# Fitting an antibody Fv to a Halobacillus DUF3006 protein

The site on this target, a DUF3006 domain-containing protein from Halobacillus, poses a mixed chemical problem. Its strands and loops set acidic, basic and hydrophobic side chains close together, so a binder must cover nonpolar surface without stranding charges.

Target sequence: MRYTIDRFENGKAVLLEKGNEFNEKLIPIERMPSHAKEGDLVEPADLGHGKDYQVLEQETAERRKQAKEKLEKLKKKNKKK

Starting Fv: VH: QVQLQESGPGLVKPSETLSLTCTVSGFLDEKYIYHWVRQAPGKGLEWLGVISTDGNAKYNTPFTSRLTISVDTSKNQFSLKLSSVTAADTAVYYCARGRGSSFSHWGQGTLVTVSS VL: EIVLTQSPDFQSVTPKEKVTITCRASQSVELNLHWYQQKPDQSPKLLIKHASILMSGIPSRFSGSGSGTDFTLTINSLEAEDAATYYCQQGFSSEWTFGQGTKLEIK

The predicted pose of the binder on its target:
Amino acid sequence: MRYTIDRFENGKAVLLEKGNEFNEKLIPIERMPSHAKEGDLVEPADLGHGKDYQVLEQETAERRKQAKEKLEKLKKKNKKK
Amino acid sequence: QVQLQESGPGLVKPSETLSLTCTVSGFLDEKYIYHWVRQAPGKGLEWLGVISTDGNAKYNTPFTSRLTISVDTSKNQFSLKLSSVTAADTAVYYCARGRGSSFSHWGQGTLVTVSS
Amino acid sequence: EIVLTQSPDFQSVTPKEKVTITCRASQSVELNLHWYQQKPDQSPKLLIKHASILMSGIPSRFSGSGSGTDFTLTINSLEAEDAATYYCQQGFSSEWTFGQGTKLEIK
Repeated sequence: MRYTIDRFENGKAVLLEKGNEFNEKLIPIERMPSHAKEGDLVEPADLGHGKDYQVLEQETAERRKQAKEKLEKLKKKNKKK
Repeated sequence: QVQLQESGPGLVKPSETLSLTCTVSGFLDEKYIYHWVRQAPGKGLEWLGVISTDGNAKYNTPFTSRLTISVDTSKNQFSLKLSSVTAADTAVYYCARGRGSSFSHWGQGTLVTVSS
Repeated sequence: EIVLTQSPDFQSVTPKEKVTITCRASQSVELNLHWYQQKPDQSPKLLIKHASILMSGIPSRFSGSGSGTDFTLTINSLEAEDAATYYCQQGFSSEWTFGQGTKLEIK
């Protein structure tokens, strides 16, 4: 199951299920990769390093590009002059 | 500072469809999910359903056959249609939004009365 | 469905007293339990998210605790303006439900 890191808050990573952002999961931040940041796409990992998740680097980069383009389109459409 | 505002008819006849629109100031932020909640007079809060800005919706189980929630990102709106209404559907209807599982922003609510 | 049961349904309280409201979930919701205040003819206002995180602008006399199935909202020194109905709400596993509400009145 893949998740997006929605935010870090009060020592927790708040994860939202990809494709069903209605599912919120709170994971202690120390169980996330140390380089993980808001907006990263992650999935459960079995690497045995005390980390429960890994960042999907290529998919994260692609998702951020698409989200940025969509948001800028919506902002331009909603501006009034 | 975000504001949500419900709009729609305040009176609906039995067996007809209740239709409401929520207008969100600014834009529909994809970090948030958007909800409908209702409250019958003198009663508690009842969650009806939720929609994401991508149009994915989920409904409270008793309403799955009667309820449709939709979103129009070009108009900064999301909408509720509840078909085959009865007097039991008389309530104040709220739109709301949240990031994750809570409801951080609420509209003022609009009373819809189902009556002949 | 996850049922939230609040206690008490109604309480008449004296200002400056400590008030405790409980919310019990029919199954674990982990920390996905939130508290709202609703005054007559007003929309609900989020007080506390994730069991214990006080929202900005909410007086520090409000606090929350618990995890799993048993949760508590505490008002340490009740003020007259706190007369309202209080709801717990969970959003665990894409299911949103509210408790039945606890009405607080001032003696």

All structures and binding changes here are computed, and none has been checked by measurement. HC and LC mark the binder's heavy and light chains, and numbering is sequential along each chain. Each candidate is built on and compared with the incumbent, the best design so far.

## HC A57->V and LC H50->S

Let's talk about HC A57->V with LC H50->S: the pair is predicted to hurt binding. LC H50 hydrogen-bonds to target E24 and rests against L26, while HC A57 only grazes target F22. The candidate cannot be placed reliably. Losing the histidine's contacts is the likelier cause, but neither replacement is tested alone.

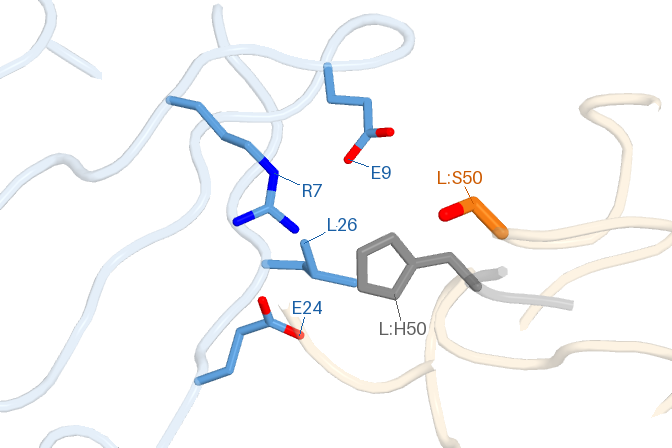
LC H50->S near target R7, E9, E24 and L26, with the old side chain gray, the new one orange and target residues blue. Here and below, any dashes link polar atoms that lie close in one sampled model; the text goes by what most predictions agree on, which may be fewer bonds.

## LC S94->T

Summary for LC S94->T: a predicted setback. This CDR-L3 serine lies against target F22 and hydrogen-bonds to N23 through both backbone and side chain. Threonine keeps the hydroxyl, but branching next to the backbone may disturb its geometry. Without a dependable pose, that remains a guess.

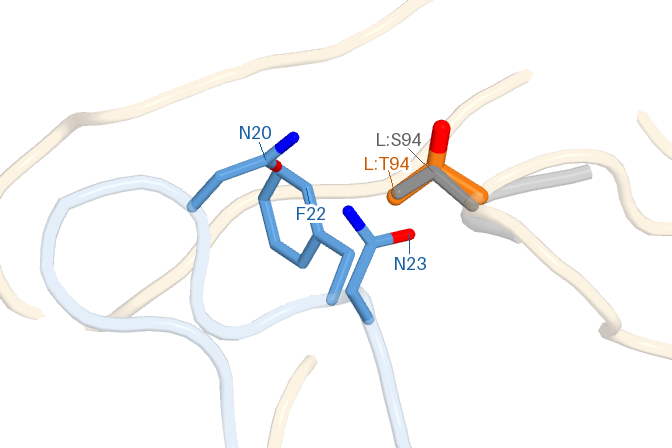
LC S94->T beside target N20, F22 and N23.

## HC R99->T

Judged against the incumbent, the HC R99->T candidate has a looser predicted hold. The CDR-H3 arginine forms a salt bridge with target D6 and hydrogen-bonds to its backbone. No trustworthy pose emerges for threonine, but a short, neutral side chain presumably gives up more at D6 than it gains by relieving repulsion from target R7.

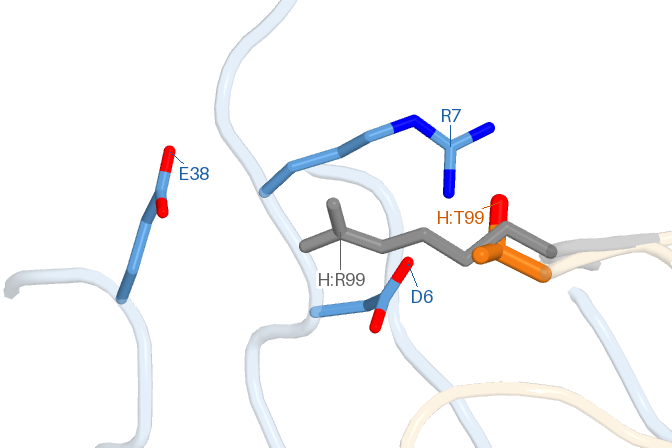
HC R99->T, laid onto the earlier design's pose, near target D6, R7 and E38.

## HC D54->S

A quick pass on HC D54->S: it seems to help predicted binding. The CDR-H2 aspartate's salt bridge with target K70 disappears, the serine merely brushes target E21, and HC N56 gains a hydrogen bond to E21. Removing a negative charge may let the loop settle beside that glutamate. This candidate becomes the incumbent.

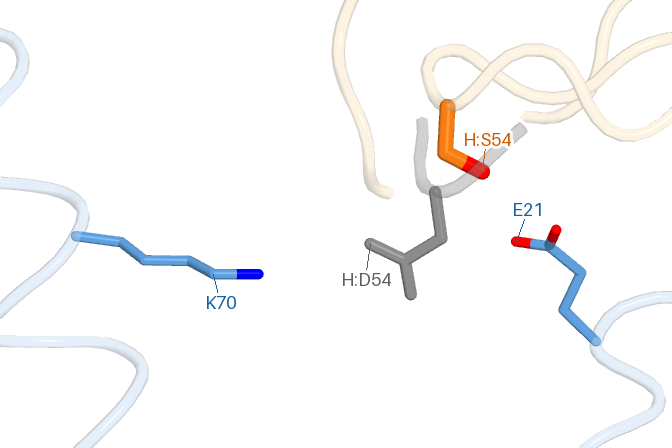
HC D54->S with target E21 and K70.

## HC S101->Y and LC H50->M

Consider HC S101->Y with LC H50->M: together they hurt predicted binding badly. Both original residues hydrogen-bond to target E24, the serine through its backbone as well. Methionine cannot replace histidine's polar contact, and tyrosine is probably too large for the serine's place. The complex is too uncertain to apportion blame.

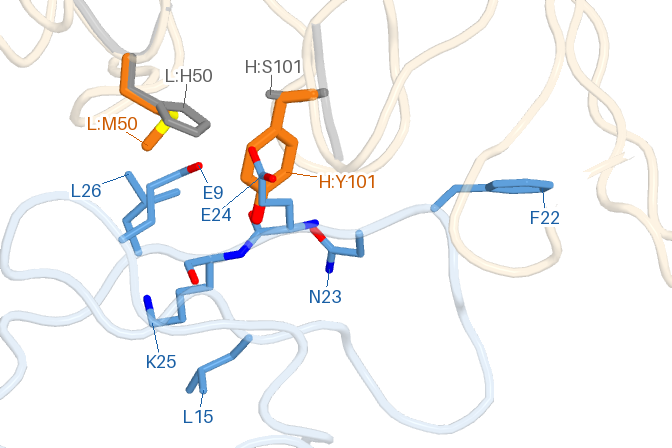
HC S101->Y and LC H50->M, laid onto the earlier pose, among target residues including F22, E24 and L26.

## HC V50->L and HC R99->E

The verdict on HC V50->L with HC R99->E: a large predicted setback. HC V50 presses against target F22, while HC R99 engages target D6 and, in this incumbent, R7. No reliable pose results. Glutamate would be expected to repel D6, though the longer leucine may also crowd F22.

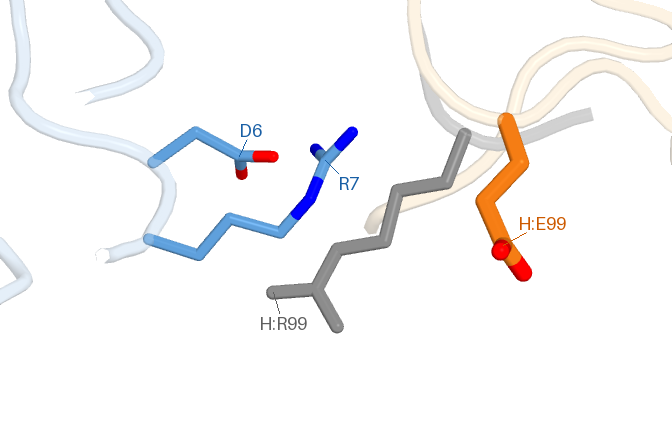
HC R99->E, laid onto the earlier pose, with target D6 and R7.

## HC G100->A

Against the incumbent, the modelled hold of HC G100->A is looser. Glycine scarcely reaches target E24, and alanine makes real contact with it. However, hydrogen bonds are lost from HC N56 to target E21, from the HC R99 backbone to target R7, and from LC S94 to target N20. The methyl may shift the wider fit at their expense.

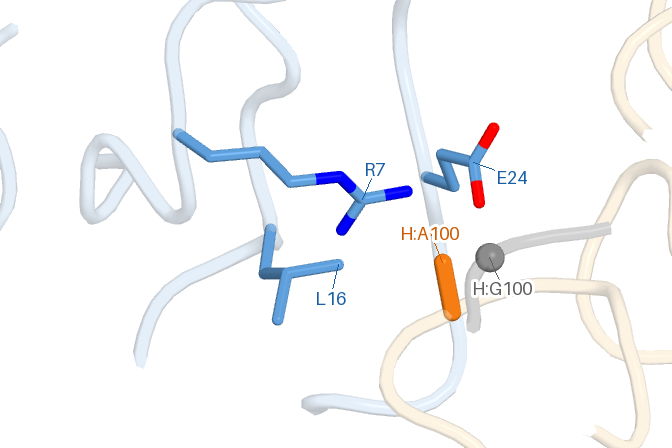
HC G100->A near target R7, L16 and E24.

## HC S52->Y

A quick look at HC S52->Y: predicted binding suffers greatly. This CDR-H2 serine hydrogen-bonds to target E21 while tucked against E21 and F22. The tyrosine candidate has no convincing pose, plausibly because the ring cannot fit there and carries its hydroxyl too far out.

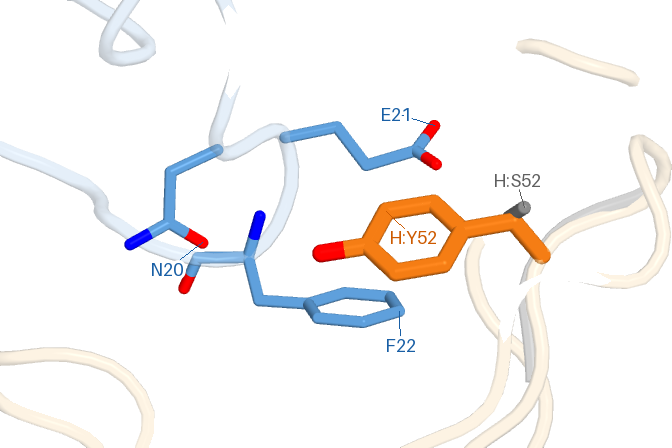
HC S52->Y, laid onto the earlier pose, beside target N20, E21 and F22.

## LC W96->K

Let's turn to LC W96->K, which is predicted to help binding. Tryptophan leans on target F22, whereas lysine hydrogen-bonds to its backbone. LC S94 gains a backbone hydrogen bond to target N23 but loses its contacts with N20 and F22, and the HC R99 backbone releases target R7. A flexible, positive donor may suit this acid-flanked stretch better than a bulky ring does. The lysine is carried forward.

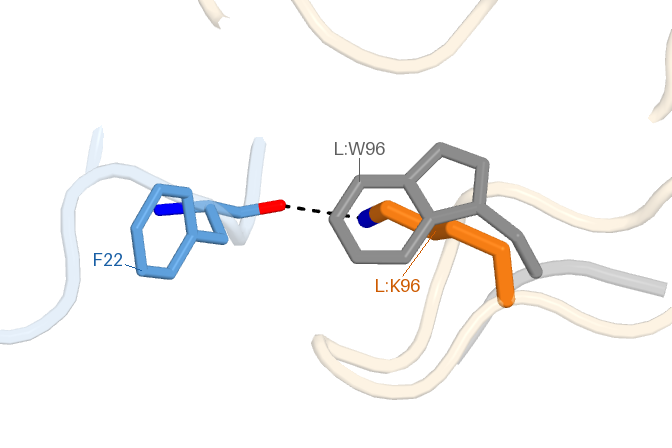
LC W96->K beside target F22.

## HC S54->N and LC H34->R

Summary for HC S54->N with LC H34->R: a computed setback. Asparagine, like serine, only skims target E21. The arginine forms a salt bridge with target E24, where histidine had no steady contact, and LC S94 regains contact with target F22. These gains do not explain the decline, and either replacement could be responsible.

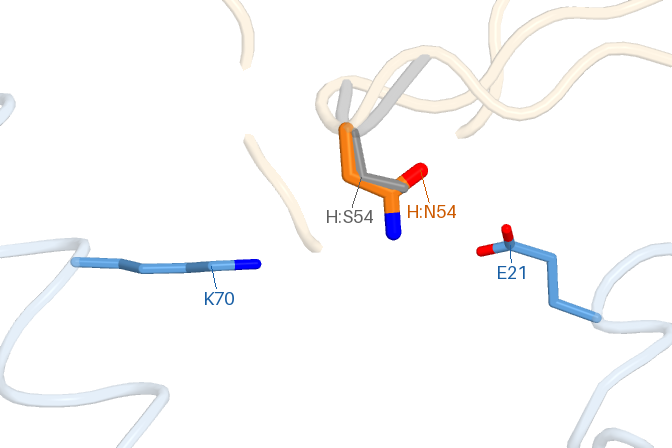
HC S54->N, with the old binder laid onto the new pose, near target E21 and K70.

## HC K58->N

Judged against the incumbent, the predicted hold of HC K58->N is neither firmer nor looser. Both side chains lie against target F22, suggesting that the positive charge matters little here. The incumbent keeps its lysine.

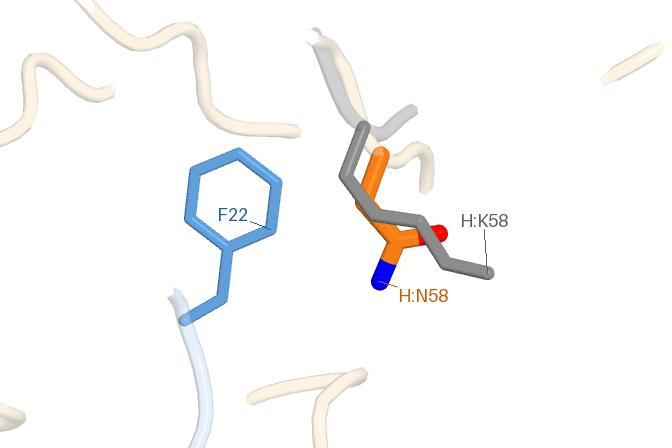
HC K58->N beside target F22.

## LC S93->M

A quick pass on LC S93->M: it seems neutral for predicted binding. Either residue makes only glancing contact with target F22 and N23, so methionine probably buries little. LC S94 gains hydrogen bonds to target N20 and N23 without evident benefit, and the replacement is not kept.

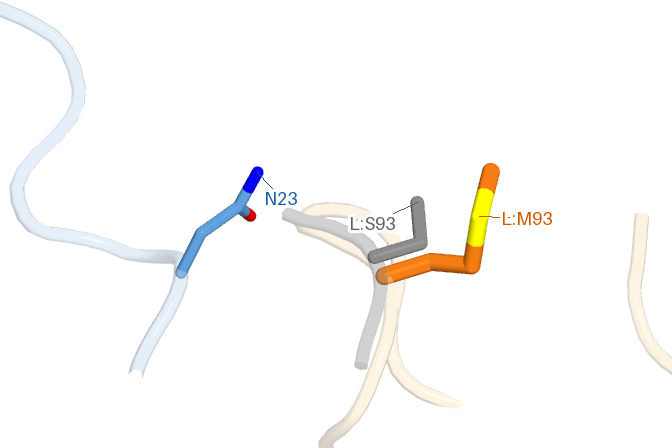
LC S93->M near target N23.

## LC F92->K

Now take LC F92->K, which leaves predicted binding about unchanged. Phenylalanine hardly meets target N23, so there is little packing to lose. Lysine lands near the like charge of target K25, where water may screen the repulsion. The incumbent stands.

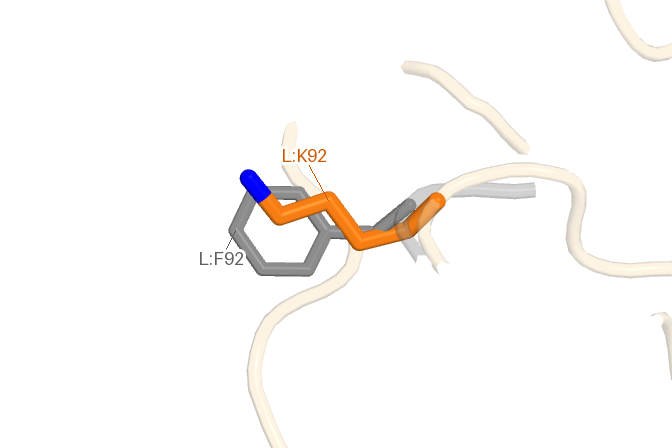
LC F92->K, with no target residue close enough to be drawn.

## LC N32->L and LC K96->R

The verdict on LC N32->L with LC K96->R: a predicted improvement. In CDR-L1, asparagine's hydrogen bond to the target E24 backbone gives way to leucine nestling against E24 and L26. Arginine preserves lysine's bond to the target F22 backbone. Added nonpolar contact is a plausible reason, but the contributions cannot be separated. Both replacements are carried forward.

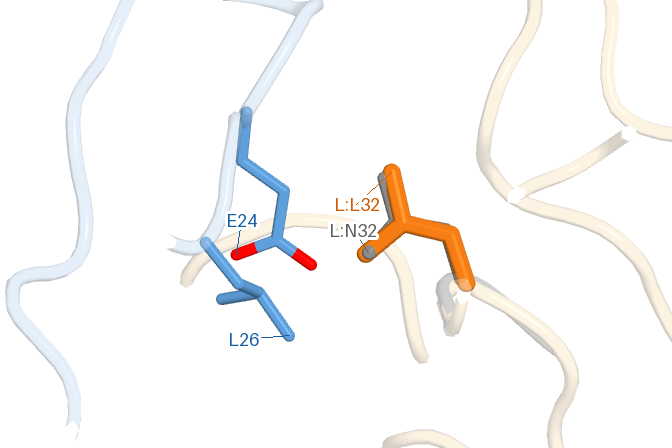
LC N32->L with target E24 and L26.

## HC G100->H and LC S94->Y

Beside the incumbent, HC G100->H with LC S94->Y has much the same modelled hold. Where glycine only grazes the target, histidine reaches target L16 and makes a backbone hydrogen bond to E24. HC R99 exchanges its hydrogen bond to the target D6 backbone for one from its own backbone to target R7. Tyrosine retains serine's backbone bond to target N23. Gains and losses may cancel, and neither replacement is kept.

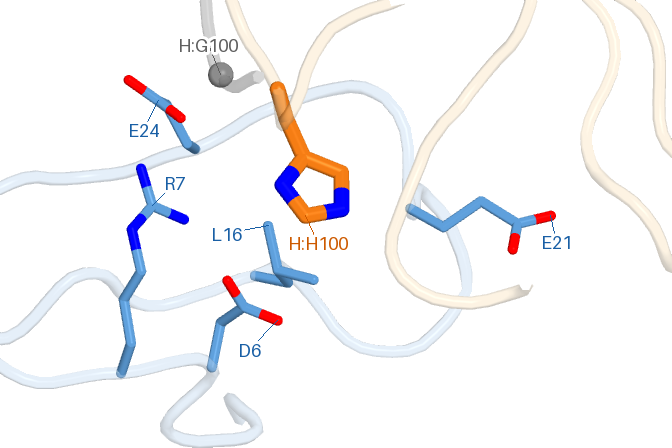
HC G100->H among target D6, R7, L16, E21 and E24.

## HC K58->L

A quick look at HC K58->L: predicted binding seems unaffected. Leucine sits against target F22 as lysine does, and LC S94 adds a hydrogen bond to target N23. Extra hydrophobicity apparently offers little here, so the incumbent remains.

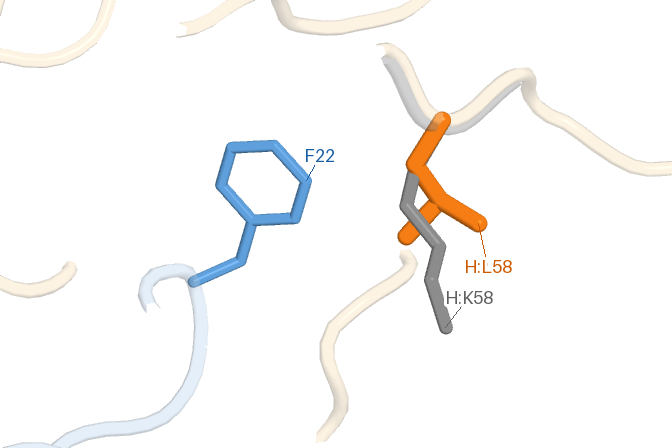
HC K58->L, with the old binder laid onto the new pose, beside target F22.

## The overall best design

The best design carries HC D54->S, LC N32->L and LC W96->R. It is predicted to bind far better than the start, with moderate confidence in the modelled interface.

Final Fv: VH: QVQLQESGPGLVKPSETLSLTCTVSGFLDEKYIYHWVRQAPGKGLEWLGVISTSGNAKYNTPFTSRLTISVDTSKNQFSLKLSSVTAADTAVYYCARGRGSSFSHWGQGTLVTVSS VL: EIVLTQSPDFQSVTPKEKVTITCRASQSVELLLHWYQQKPDQSPKLLIKHASILMSGIPSRFSGSGSGTDFTLTINSLEAEDAATYYCQQGFSSERTFGQGTKLEIK

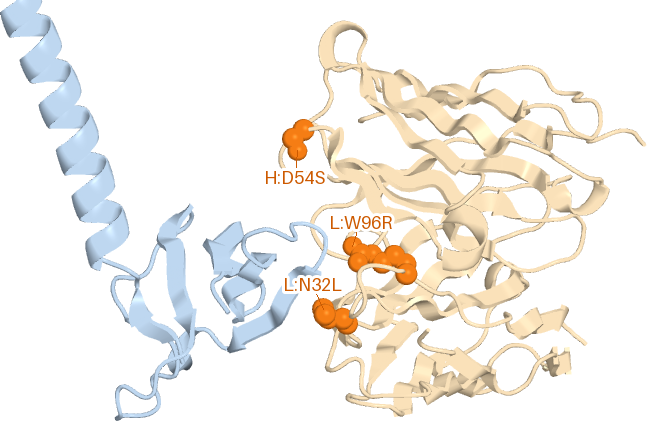
The whole final complex, with the target pale blue, the binder pale orange and side chains that differ from the start as orange spheres.

## What this target wants

The predictions favor a binder that follows the target from E21 to L26, offering hydrogen bonds to its acids and nonpolar surfaces to its hydrophobic residues. HC S52 and HC N56 serve target E21, while HC S101 and LC H50 serve target E24. HC I33 and HC V50 cover target F22, and leucines at LC 31 and 32 cover target L26. The predictions also favor arginine at HC 99 to pair with target D6 and E38, a long positive donor at LC 96 for the target F22 backbone, and neutral serine over aspartate at HC 54.

They disfavor a bulky ring at HC 52, loss of the HC 99 arginine and, on evidence from paired replacements only, disturbing HC S101 or LC H50. Alanine at HC 100 and threonine at LC 94 each fare poorly, yet larger residues are tolerated there together, so size alone is no guide. HC 58, LC 92 and LC 93 accept the replacements tried. An added salt bridge or hydrogen bond does not by itself promise better predicted binding.